# Reading a nanobody interface on a bacterial dehydrogenase/reductase

An asparagine in a loop of the target draws hydrogen bonds from all three binding loops (CDRs) of the starting binder. The target is a short-chain dehydrogenase/reductase from bacteria, and the sequence shown may be one domain of it. The binder is a nanobody. Every structure and every verdict on binding here is computed from modeled complexes, not measured.

Target: MGPFTDDLLQNKVVLITGGATGLGRAMGEKFAQLGAKLAICGRREEVLQQTADELRQLGCEVWHQTCDVRDPAQITALVDAAELHYGGIDVLVNNAAGNFISPTERLSPRAVDAVLNIVLHGTFYTTLEVGKRWIEQGKNGTMLNIVTTYASTGSGYVVPSAAAKAGVLALTRSLAVEWASYGIRQVAIAPGPFPTEGAWSRLSPTPELEQKMIDRTPPATRWRRGGIGQPGRLSHLGLCRLY

Starting binder: EVQLLESGGGLVQAGDSLRLSCAASGRTFSLDVMGWFRQAPGKEREFVAAIRLNVGKTYYADSVKGRFTISRDNAKNTVYLQMNSLKPEDTAIYYCAARDPNSTNNAFTPEAYAYWGQGTQVTVSS

The two are predicted to dock like this:
């Protein structure tokens, strides 16, 4: 841990879609170590409950609710309940993911739709719900949208997910321009090539990575860190690599 | 290091209009929202109106919607509160407040605001 990291997100509420497993859980654990209060959602209640219990045993403050991000009514209910429990949402992490590992020629149109509906439309719907509320509340906030590093390198066998994540990147870039005047920051995060539970710990220990996560939050002082690896040079492009 | 100076308060009759001004000085380029709160004797400070300085989006308490208008003049670093159709219950000390971008609280809560003026008295007689 760097000397500045133990409370960098103190009292910030972070809502993570797909927060019970994989990268979503790893990000949640790290954000909680930085002082954040977690709200996690996913489709499977038993998985959410198990993850929430494990995170609480580690000392994390966490609240959870099931939510299928394909359903706007469930997103409204999720955000209502999170705001009731915590008083507000400061950071939205759009991490809900889906894929079918398959040769592309074997995919059905329904399999393609299933991935697009979770990843692309789900990101759109959560972004609309939270963003509209922030604008009407005069509240600043940050959206962290999880994308892939290899959209151009040939992501064989996961083509619908790769396409959906390219759409998420485009959404991130456009809203970074459109919503900047409302104090809503948009950042794309591309995890490293090995996004396992252990990979997050290798990416998190340095003060520079933790500062990059903080620098995506809108306090003016964080943009003064200069050009070495600063996510701010990529913020209007909406991309930061997480290693 | 922002200073806020309110002016324009006074004694008026019910139905009258009054315009408050709040001039900001110091490091004003870091501010994102300015607003007005009021405090009547024996009551808690309550939200009145706010404006995002860069885009001009406005926010109002329900009790003042349609009667009060907040506006800005960025060249002068000044916000205004035009108060029309004043009522005796509008009697209060009116405080100007300013927020920096580090706050993530909504614009309606006093806790969102780092800088406060000394206040100006508005008294509305019946």
């Amino acid at each position: 841990m760097g000397p500045f990291t133990d409370d960098l997100l103190q009292n910030k509420v972070v809502l993570i879609t797909g927060g019970a497993t994989g990268l979503g859980r790893a990000m949640g654990e790290k954000f909680a170590q930085l002082g954040a209060k977690l709200a996690i959602c996913g489709r499977r209640e038993e998985v959410l409950q198990q993850t929430a219990d494990e995170l609480r045993q580690l000392g994390c403050e966490v609240w959870h609710q099931t939510c299928d991000v394909r359903d706007p009514a469930q997103i409204t209910a999720l955000v209502d309940a999170a705001e009731l429990h915590y008083g507000g949402i400061d950071v939205l992490v759009n991490n809900a993911a889906g894929n079918f590992i398959s040769p592309t020629e074997r995919l059905s149109p329904r399999a393609v739709d299933a991935v697009l509906n979770i990843v692309l439309h789900g990101t759109f719907y959560t972004t609309l719900e939270v963003g509209k509320r922030w604008i009407e509340q005069g509240k600043n906030g940050t959206m962290l949208n999880i994308v892939t590093t290899y959209a151009s390198t040939g992501s064989g066998y996961v083509v619908p997910s790769a396409a959906a994540k390219a759409g998420v990147l485009a959404l991130t870039r456009s809203l970074a321009v459109e919503w900047a005047s409302y104090g809503i920051r948009q950042v794309a995060i591309a995890p490293g090539p090995f996004p396992t539970e252990g990979a997050w710990s290798r990416l998190s220990p340095t003060p520079e990575l933790e500062q990059k996560m903080i620098d995506r939050t809108p306090p003016a002082t964080r943009w003064r860190r200069g050009g070495i690896g600063q996510p701010g040079r990529l913020s209007h492009l909406g991309l930061c690599r997480l290693y | 290091e922002v200073q806020l100076l309110e002016s324009g308060g006074g004694l008026v009759q019910a139905g009258d209009s009054l315009r408050l001004s709040c001039a900001a000085s110091g490091r004003t380029f870091s501010l994102d929202v300015m607003g007005w709160f009021r405090q009547a004797p024996g009551k808690e400070r309550e939200f009145v109106a706010a404006i995002r300085l860069n885009v001009g989006k406005t926010y109002y308490a329900d009790s003042v919607k349609g009667r009060f208008t907040i506006s800005r003049d960025n060249a002068k670093n000044t916000v205004y509160l035009q108060m029309n159709s004043l009522k005796p219950e509008d009697t209060a000390i009116y405080y100007c407040a300013a927020r920096d971008p580090n706050s993530t609280n909504n614009a309606f809560t006093p806790e969102a605001y780092a800088y406060w003026g000394q206040g100006t008295q508005v008294t509305v007689s019946s």

That asparagine is the target's Asn140. Its neighbors include Gly138 and Lys139, the helix residues Ile135, Glu136 and Gln137, and a second patch at Ser181 and Tyr182. Residues are numbered along each chain as shown, not by an antibody scheme. Each mutant is built from the working design, the best so far, and takes its place only if predicted to be superior.

## Tyrosine in place of Arg52, threonine in place of Val55, lysine in place of Asn102

What happens when two CDR2 residues and one in CDR3 change together? The mutant is far less likely to bind, by the model, which finds no placement it trusts. In the working design, the Arg52 side chain hydrogen-bonds to target Asn140 and to the backbone of Gly138 and Tyr182. Val55 rests against Ser181 and Tyr182, while Asn102 only grazes Lys12. Losing arginine's positive charge may hurt, but the three replacements cannot be separated. The working design stays.

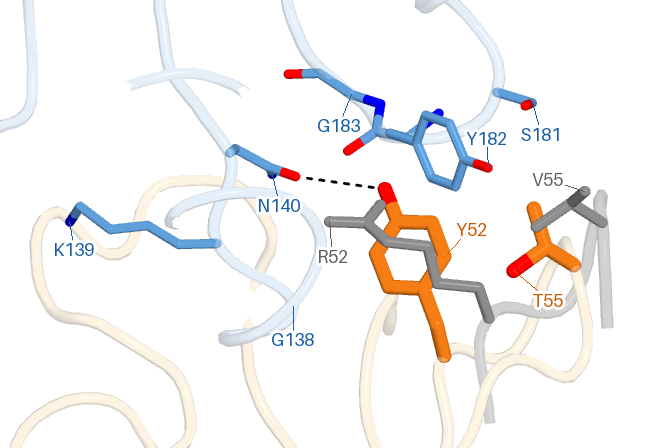
Close-up of tyrosine in place of Arg52 and threonine in place of Val55, old side chains gray, new ones orange, and target residues including Asn140 and Tyr182 blue. Dashes in these pictures mark polar contacts in a single prediction; the text follows the consensus of the predictions, so the two can differ.

## Tyrosine in place of Asn105

How does a large aromatic side chain fare in CDR3? Predicted binding is reduced. Asn105 has only slight contact with target Gly138 and Lys139, and Tyr105 has equally slight contact with Trp63 and His85. The bigger losses are nearby: Ser103 gives up its backbone hydrogen bond to Asn140, and the Thr104 side chain gives up those to Lys12 and Asp90. Tyrosine's size probably disturbs the loop. The working design is kept.

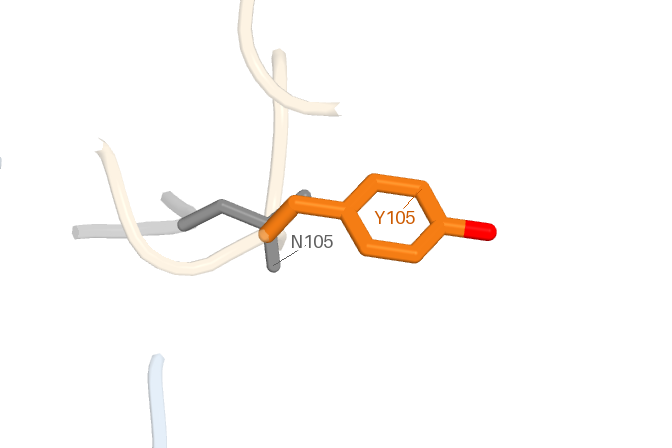
Close-up of tyrosine in place of Asn105, with no target residue close enough to be drawn.

## Glycine in place of Asp32

Does CDR1 need a side chain here? The mutant is inferior by the score. Asp32 hydrogen-bonds to target Asn140, and glycine, with no side chain, cannot replace that bond. Arg99 and Ser103 also lose their hydrogen bonds to Asn140. As the only replacement, it carries the blame alone. Asp32 remains.

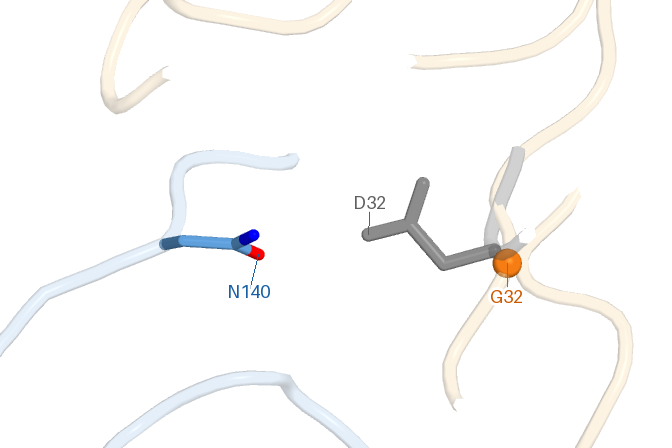
Close-up of glycine in place of Asp32, with target Asn140.

## Asparagine in place of Arg52, aspartate in place of Gly56, leucine in place of Asp100

Is a smaller polar residue enough at position 52, with changes at two positions that lack steady contacts? Predicted binding is greatly reduced, and the model cannot settle the complex. Gly56 and Asp100 have little to lose, whereas Arg52 bonds to Gly138, Asn140 and Tyr182. Asparagine is shorter and uncharged, a likely handicap, though the other two replacements may contribute. None is carried forward.

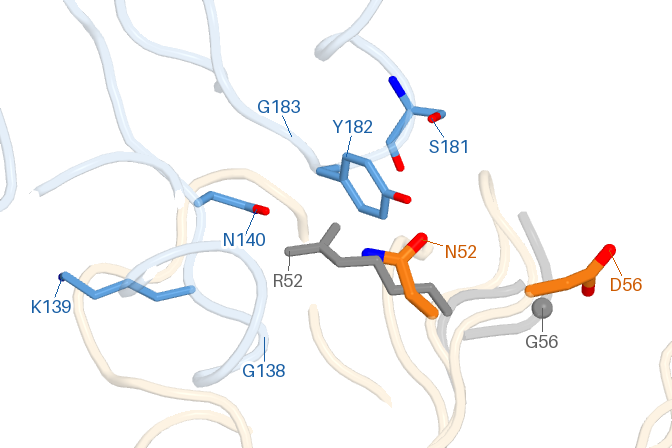
Close-up of asparagine in place of Arg52 and aspartate in place of Gly56, with target residues including Gly138, Asn140 and Tyr182.

## Arginine in place of Tyr59, methionine in place of Asn102, aspartate in place of Ala107

Can CDR2 and CDR3 take these new side chains together? By the model, this mutant is much less likely to bind, and its pose is unreliable. Tyr59 hydrogen-bonds to the backbone of target Ile135 and lies against Glu136 and Gly138. Ala107 shares a backbone-to-backbone hydrogen bond with Gln137 and touches Gly138. Arginine lacks tyrosine's aromatic ring, which may matter, but the trio hides each member's share. The working design holds.

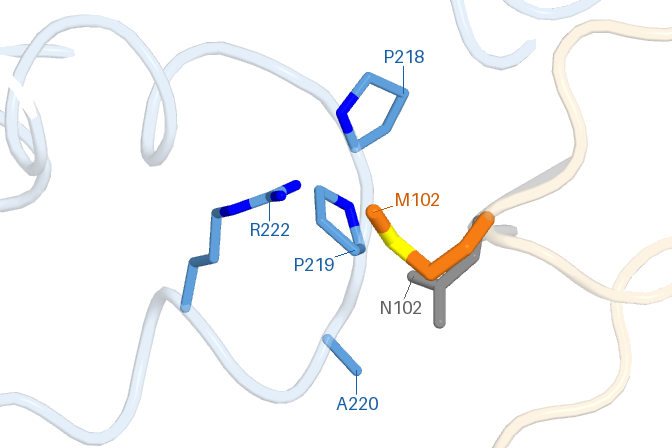
Close-up of methionine in place of Asn102, with target Pro218, Pro219, Ala220 and Arg222.

## Methionine in place of Val55, valine in place of Lys57, histidine in place of Asn102

What if CDR2 becomes more hydrophobic while CDR3 gains a histidine? The mutant is inferior by the score. Lys57 forms a salt bridge with target Glu136; uncharged valine cannot, and touches Tyr182 instead. Met55 keeps Ser181 but not Tyr182. His102 gains a backbone hydrogen bond to Lys12, yet Asn54 loses its contacts with Ser181, and Tyr59 its bond to Ile135. The lost charge pairing is a plausible cause, not a proven one. The working design is unchanged.

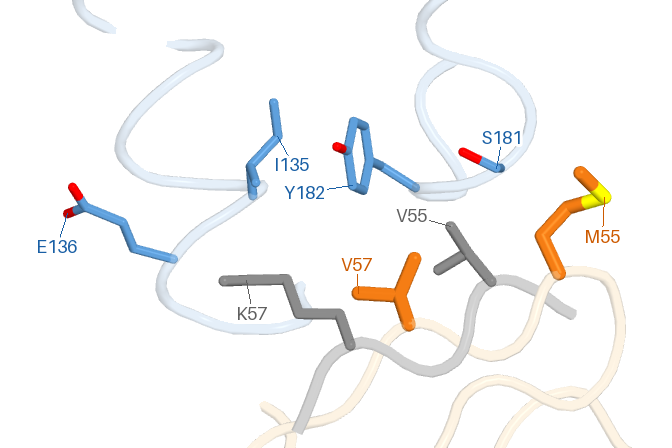
Close-up of valine in place of Lys57 and methionine in place of Val55, with target Ile135, Glu136, Ser181 and Tyr182.

## Tyrosine in place of Thr104, glutamine in place of Asn106, serine in place of Ala107

How much change does this stretch of CDR3 accept? Predicted binding falls sharply, with no dependable pose. The Thr104 side chain hydrogen-bonds to target Lys12 and Asp90, and its backbone bonds to Lys139. Asn106 lies against Gln137, and Ala107 pairs with the same residue through the backbone. Tyrosine's bulk is a likely problem at 104, but its partners may share the blame. All three are dropped.

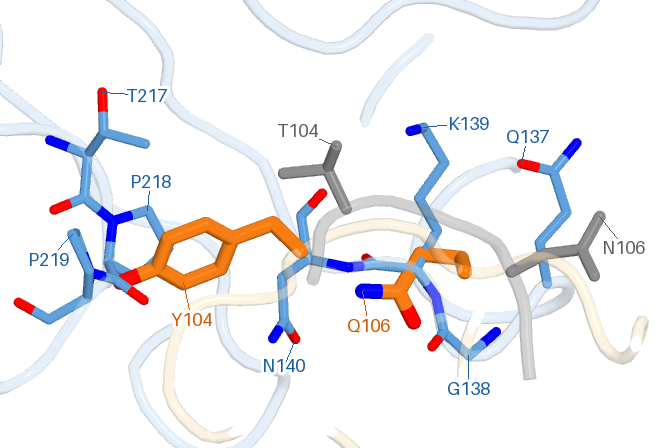
Close-up of tyrosine in place of Thr104 and glutamine in place of Asn106, with target residues including Gln137, Lys139 and Asn140.

## Isoleucine in place of Val55, glutamate in place of Tyr59, tyrosine in place of Thr104

Does the same tyrosine fare differently in new company? It does not: the mutant is again far inferior by the score, and the model is unsure of its placement. Val55 and Ile55 are chemically alike, so the other two replacements look more suspect. Glutamate puts a negative charge where Tyr59 lies against target Glu136, and like charges repel. That remains an inference, and the working design stays.

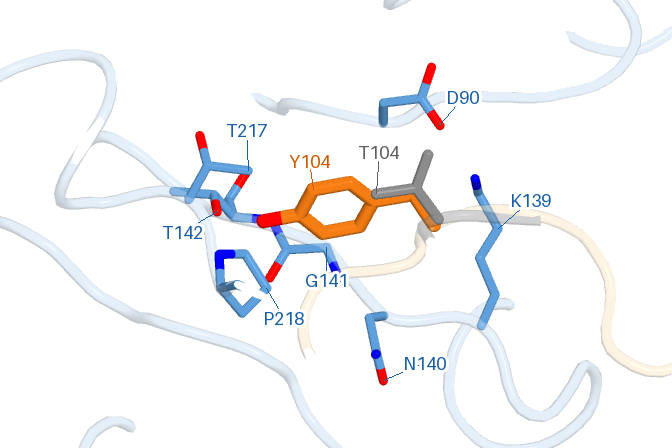
Close-up of tyrosine in place of Thr104, with target residues including Asp90, Lys139 and Asn140.

## Tyrosine in place of Asn54, leucine in place of Tyr59, glutamate in place of Asn105

Can CDR2 exchange polar groups for bulk and grease? The model rates binding far less likely and offers no firm pose. Asn54 hydrogen-bonds to the backbone of target Ser181, and Tyr59 to that of Ile135. Leucine has no polar group to replace the latter bond, a probable cost, though the trio cannot be untangled. Nothing is carried forward.

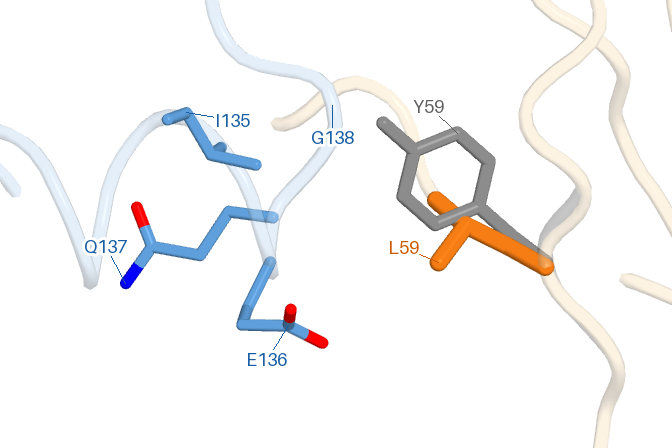
Close-up of leucine in place of Tyr59, with target Ile135, Glu136, Gln137 and Gly138.

## Aspartate in place of Ser103

What does a negative charge do in the middle of CDR3? Predicted binding is improved. Both Ser103 and Asp103 use their backbone to hydrogen-bond to target Asn140, so that contact does not explain the gain. The whole pose shifts, and the cause stays open. Asp103 joins the working design.

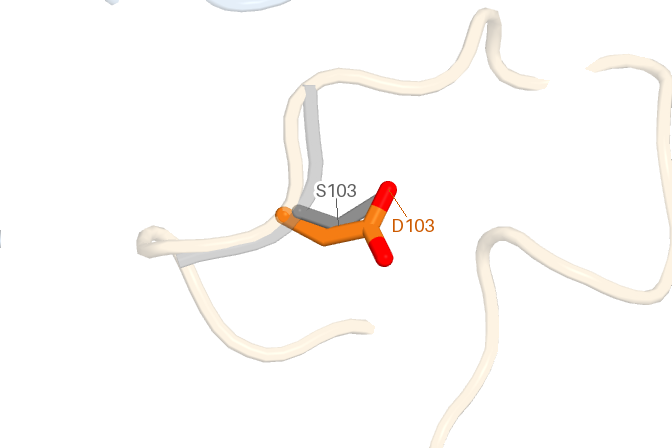
Close-up of aspartate in place of Ser103, with no target residue close enough to be drawn.

## Isoleucine in place of Phe29, serine in place of Lys57, tyrosine in place of Arg99

Are two basic residues, in CDR2 and CDR3, replaceable? The mutant is far less likely to bind, by the model, and no pose is convincing. Lys57 has its salt bridge with target Glu136, while Arg99 hydrogen-bonds to Asn140 and the backbone of Gly138. Phe29, in CDR1, has no steady contact. Removing two positive charges probably hurts, without showing which matters more. The working design, with Asp103, continues.

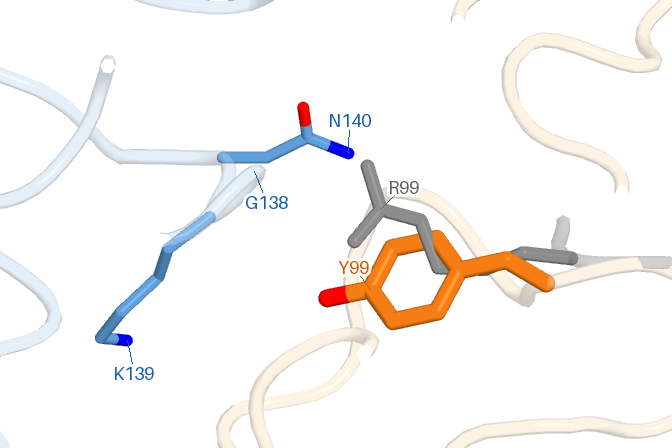
Close-up of tyrosine in place of Arg99, with target Gly138, Lys139 and Asn140.

## Isoleucine in place of Thr28, tyrosine in place of Phe29, asparagine in place of Tyr59

Will a small polar residue do at position 59, beside two CDR1 changes? Predicted binding is strongly reduced. Asn59 does form a hydrogen bond, to the backbone of target Glu136, but Tyr59's bond to Ile135 and its contact with Gly138 are gone. Phe108 also leaves Gln137 as the pose shifts. Positions 28 and 29 touch nothing steadily before or after. The missing aromatic ring is a reasonable suspect. The replacements are set aside.

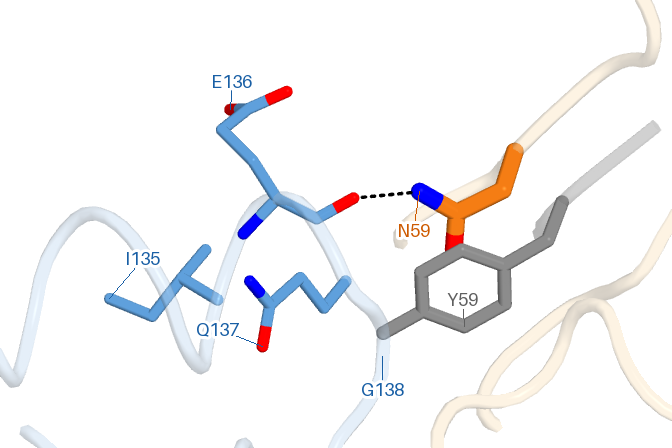
Close-up of asparagine in place of Tyr59, with target Ile135, Glu136, Gln137 and Gly138.

## Valine in place of Leu53, glutamine in place of Tyr59, aspartate in place of Thr104

Can an acid stand in for Thr104? This mutant is much inferior by the score, and its pose is uncertain. Thr104 bonds to both Lys12 and Asp90 of the target; an aspartate there may be repelled by Asp90. Glutamine also removes Tyr59's ring, while Leu53 has no steady contact to lose. The blame cannot be divided, and the working design stands.

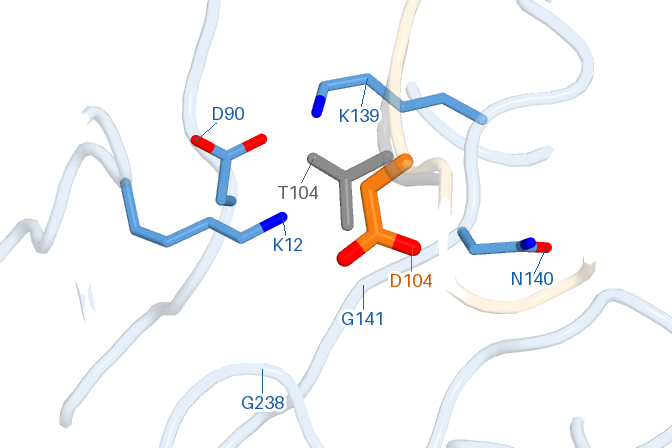
Close-up of aspartate in place of Thr104, with target residues including Lys12, Asp90 and Lys139.

## Phenylalanine in place of Val33, arginine in place of Pro101, arginine in place of Phe108

What do an aromatic in CDR1 and two positive charges in CDR3 bring? The mutant is more likely to bind, by the model. Phe33 now lies against target Gly138, which Val33 does not steadily reach. Arg101 keeps the backbone hydrogen bond to Asn140. Arg108 has slight contact with Glu136 and Gln137, where Phe108 rested on Gln137, and Lys57 loses Tyr182. Phe33's added surface may help, but credit belongs to the trio. All three enter the working design.

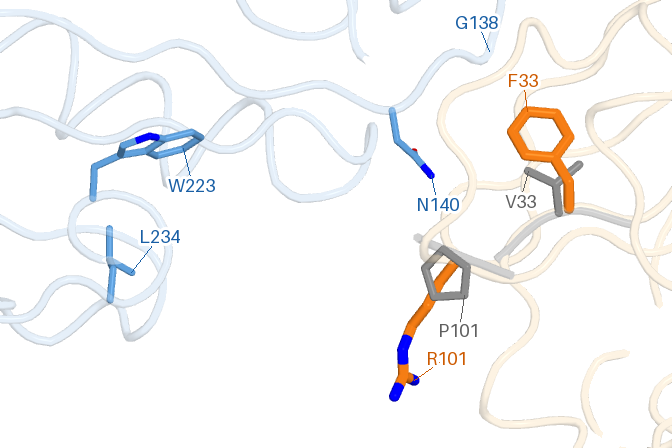
Close-up of arginine in place of Pro101 and phenylalanine in place of Val33, with target Gly138, Asn140, Trp223 and Leu234.

## Tyrosine in place of Phe33, phenylalanine in place of Tyr59, threonine in place of Arg101

Does moving a hydroxyl from position 59 to position 33 matter, with a smaller residue at 101? Predicted binding is far lower. Tyr33 still touches target Gly138, and Phe59 still lies against Glu136 and Gly138, but without a hydroxyl it cannot keep the hydrogen bond to Ile135. Thr101 and Asp103 both lose their backbone bonds to Asn140. These losses fit the result without ranking the replacements. Phe33, Tyr59 and Arg101 remain.

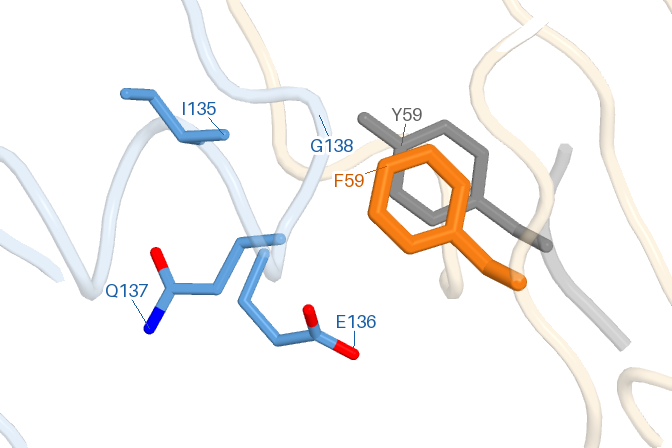
Close-up of phenylalanine in place of Tyr59, with target Ile135, Glu136, Gln137 and Gly138.

## Isoleucine in place of Val55, aspartate in place of Gly56, leucine in place of Pro110

How do two replacements seen earlier in other company behave beside a new one in CDR3? Predicted binding is improved. Ile55 touches target Tyr182, where Val55 touched Ser181. Positions 56 and 110 have no steady contact before or after, and the pose shifts. Isoleucine's slightly larger hydrophobic surface may help, but the contacts do not settle the matter. All three are carried forward.

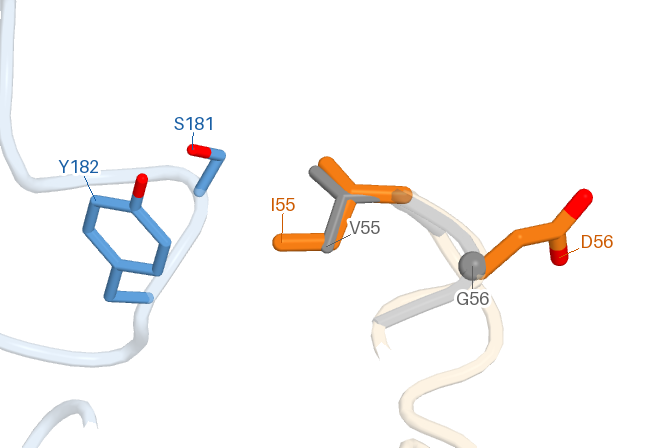
Close-up of isoleucine in place of Val55 and aspartate in place of Gly56, with target Ser181 and Tyr182.

## The best design

The last mutant is the overall best, and its predicted binding is far superior to the starting design's. It carries Phe33, Ile55, Asp56, Arg101, Asp103, Arg108 and Leu110. In its model, Arg108 forms a salt bridge with target Glu136, and Lys57 is no longer among the contacts.

Final binder: EVQLLESGGGLVQAGDSLRLSCAASGRTFSLDFMGWFRQAPGKEREFVAAIRLNIDKTYYADSVKGRFTISRDNAKNTVYLQMNSLKPEDTAIYYCAARDRNDTNNARTLEAYAYWGQGTQVTVSS

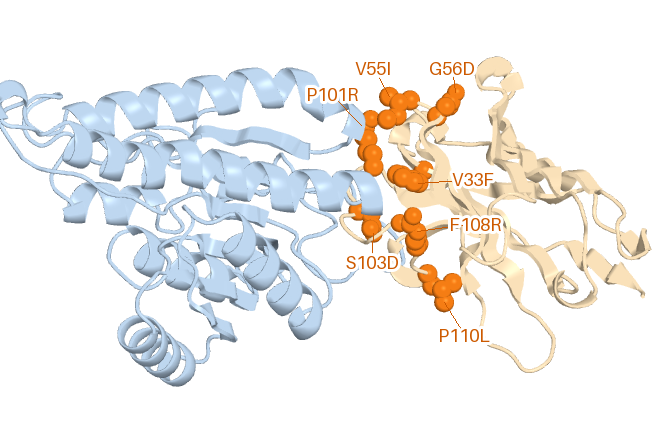
The whole final complex, target pale blue and binder pale orange, with the side chains that differ from the start as orange spheres.

## What this target wants from a binder

Around target Asn140 and Gly138, the predictions favor polar and charged side chains that hydrogen-bond: Asp32, whose loss alone reduces predicted binding, and probably Arg52 and Arg99, replaced only in groups that fare badly. Aspartate at 103 is favored on its own evidence, though its contacts do not say why.

Along the helix, tyrosine at 59 looks best. Every replacement tried there, even phenylalanine, belongs to a much inferior mutant, always with partners. Target Glu136 seems to suit a positive partner, first Lys57 and later Arg108. Near Lys12 and Asp90, Thr104 is best left alone; tyrosine and aspartate both appear only in failing groups.

At Ser181 and Tyr182, Asn54 and a compact hydrophobic residue at 55 look suitable. Isoleucine appears in both a losing and a winning trio, as does aspartate at 56, so company matters. Phenylalanine at 33 and arginine at 101 are favored only as part of a group.

The predictions advise against tyrosine at 105 and, less certainly, against changing Ala107, whose backbone pairs with Gln137.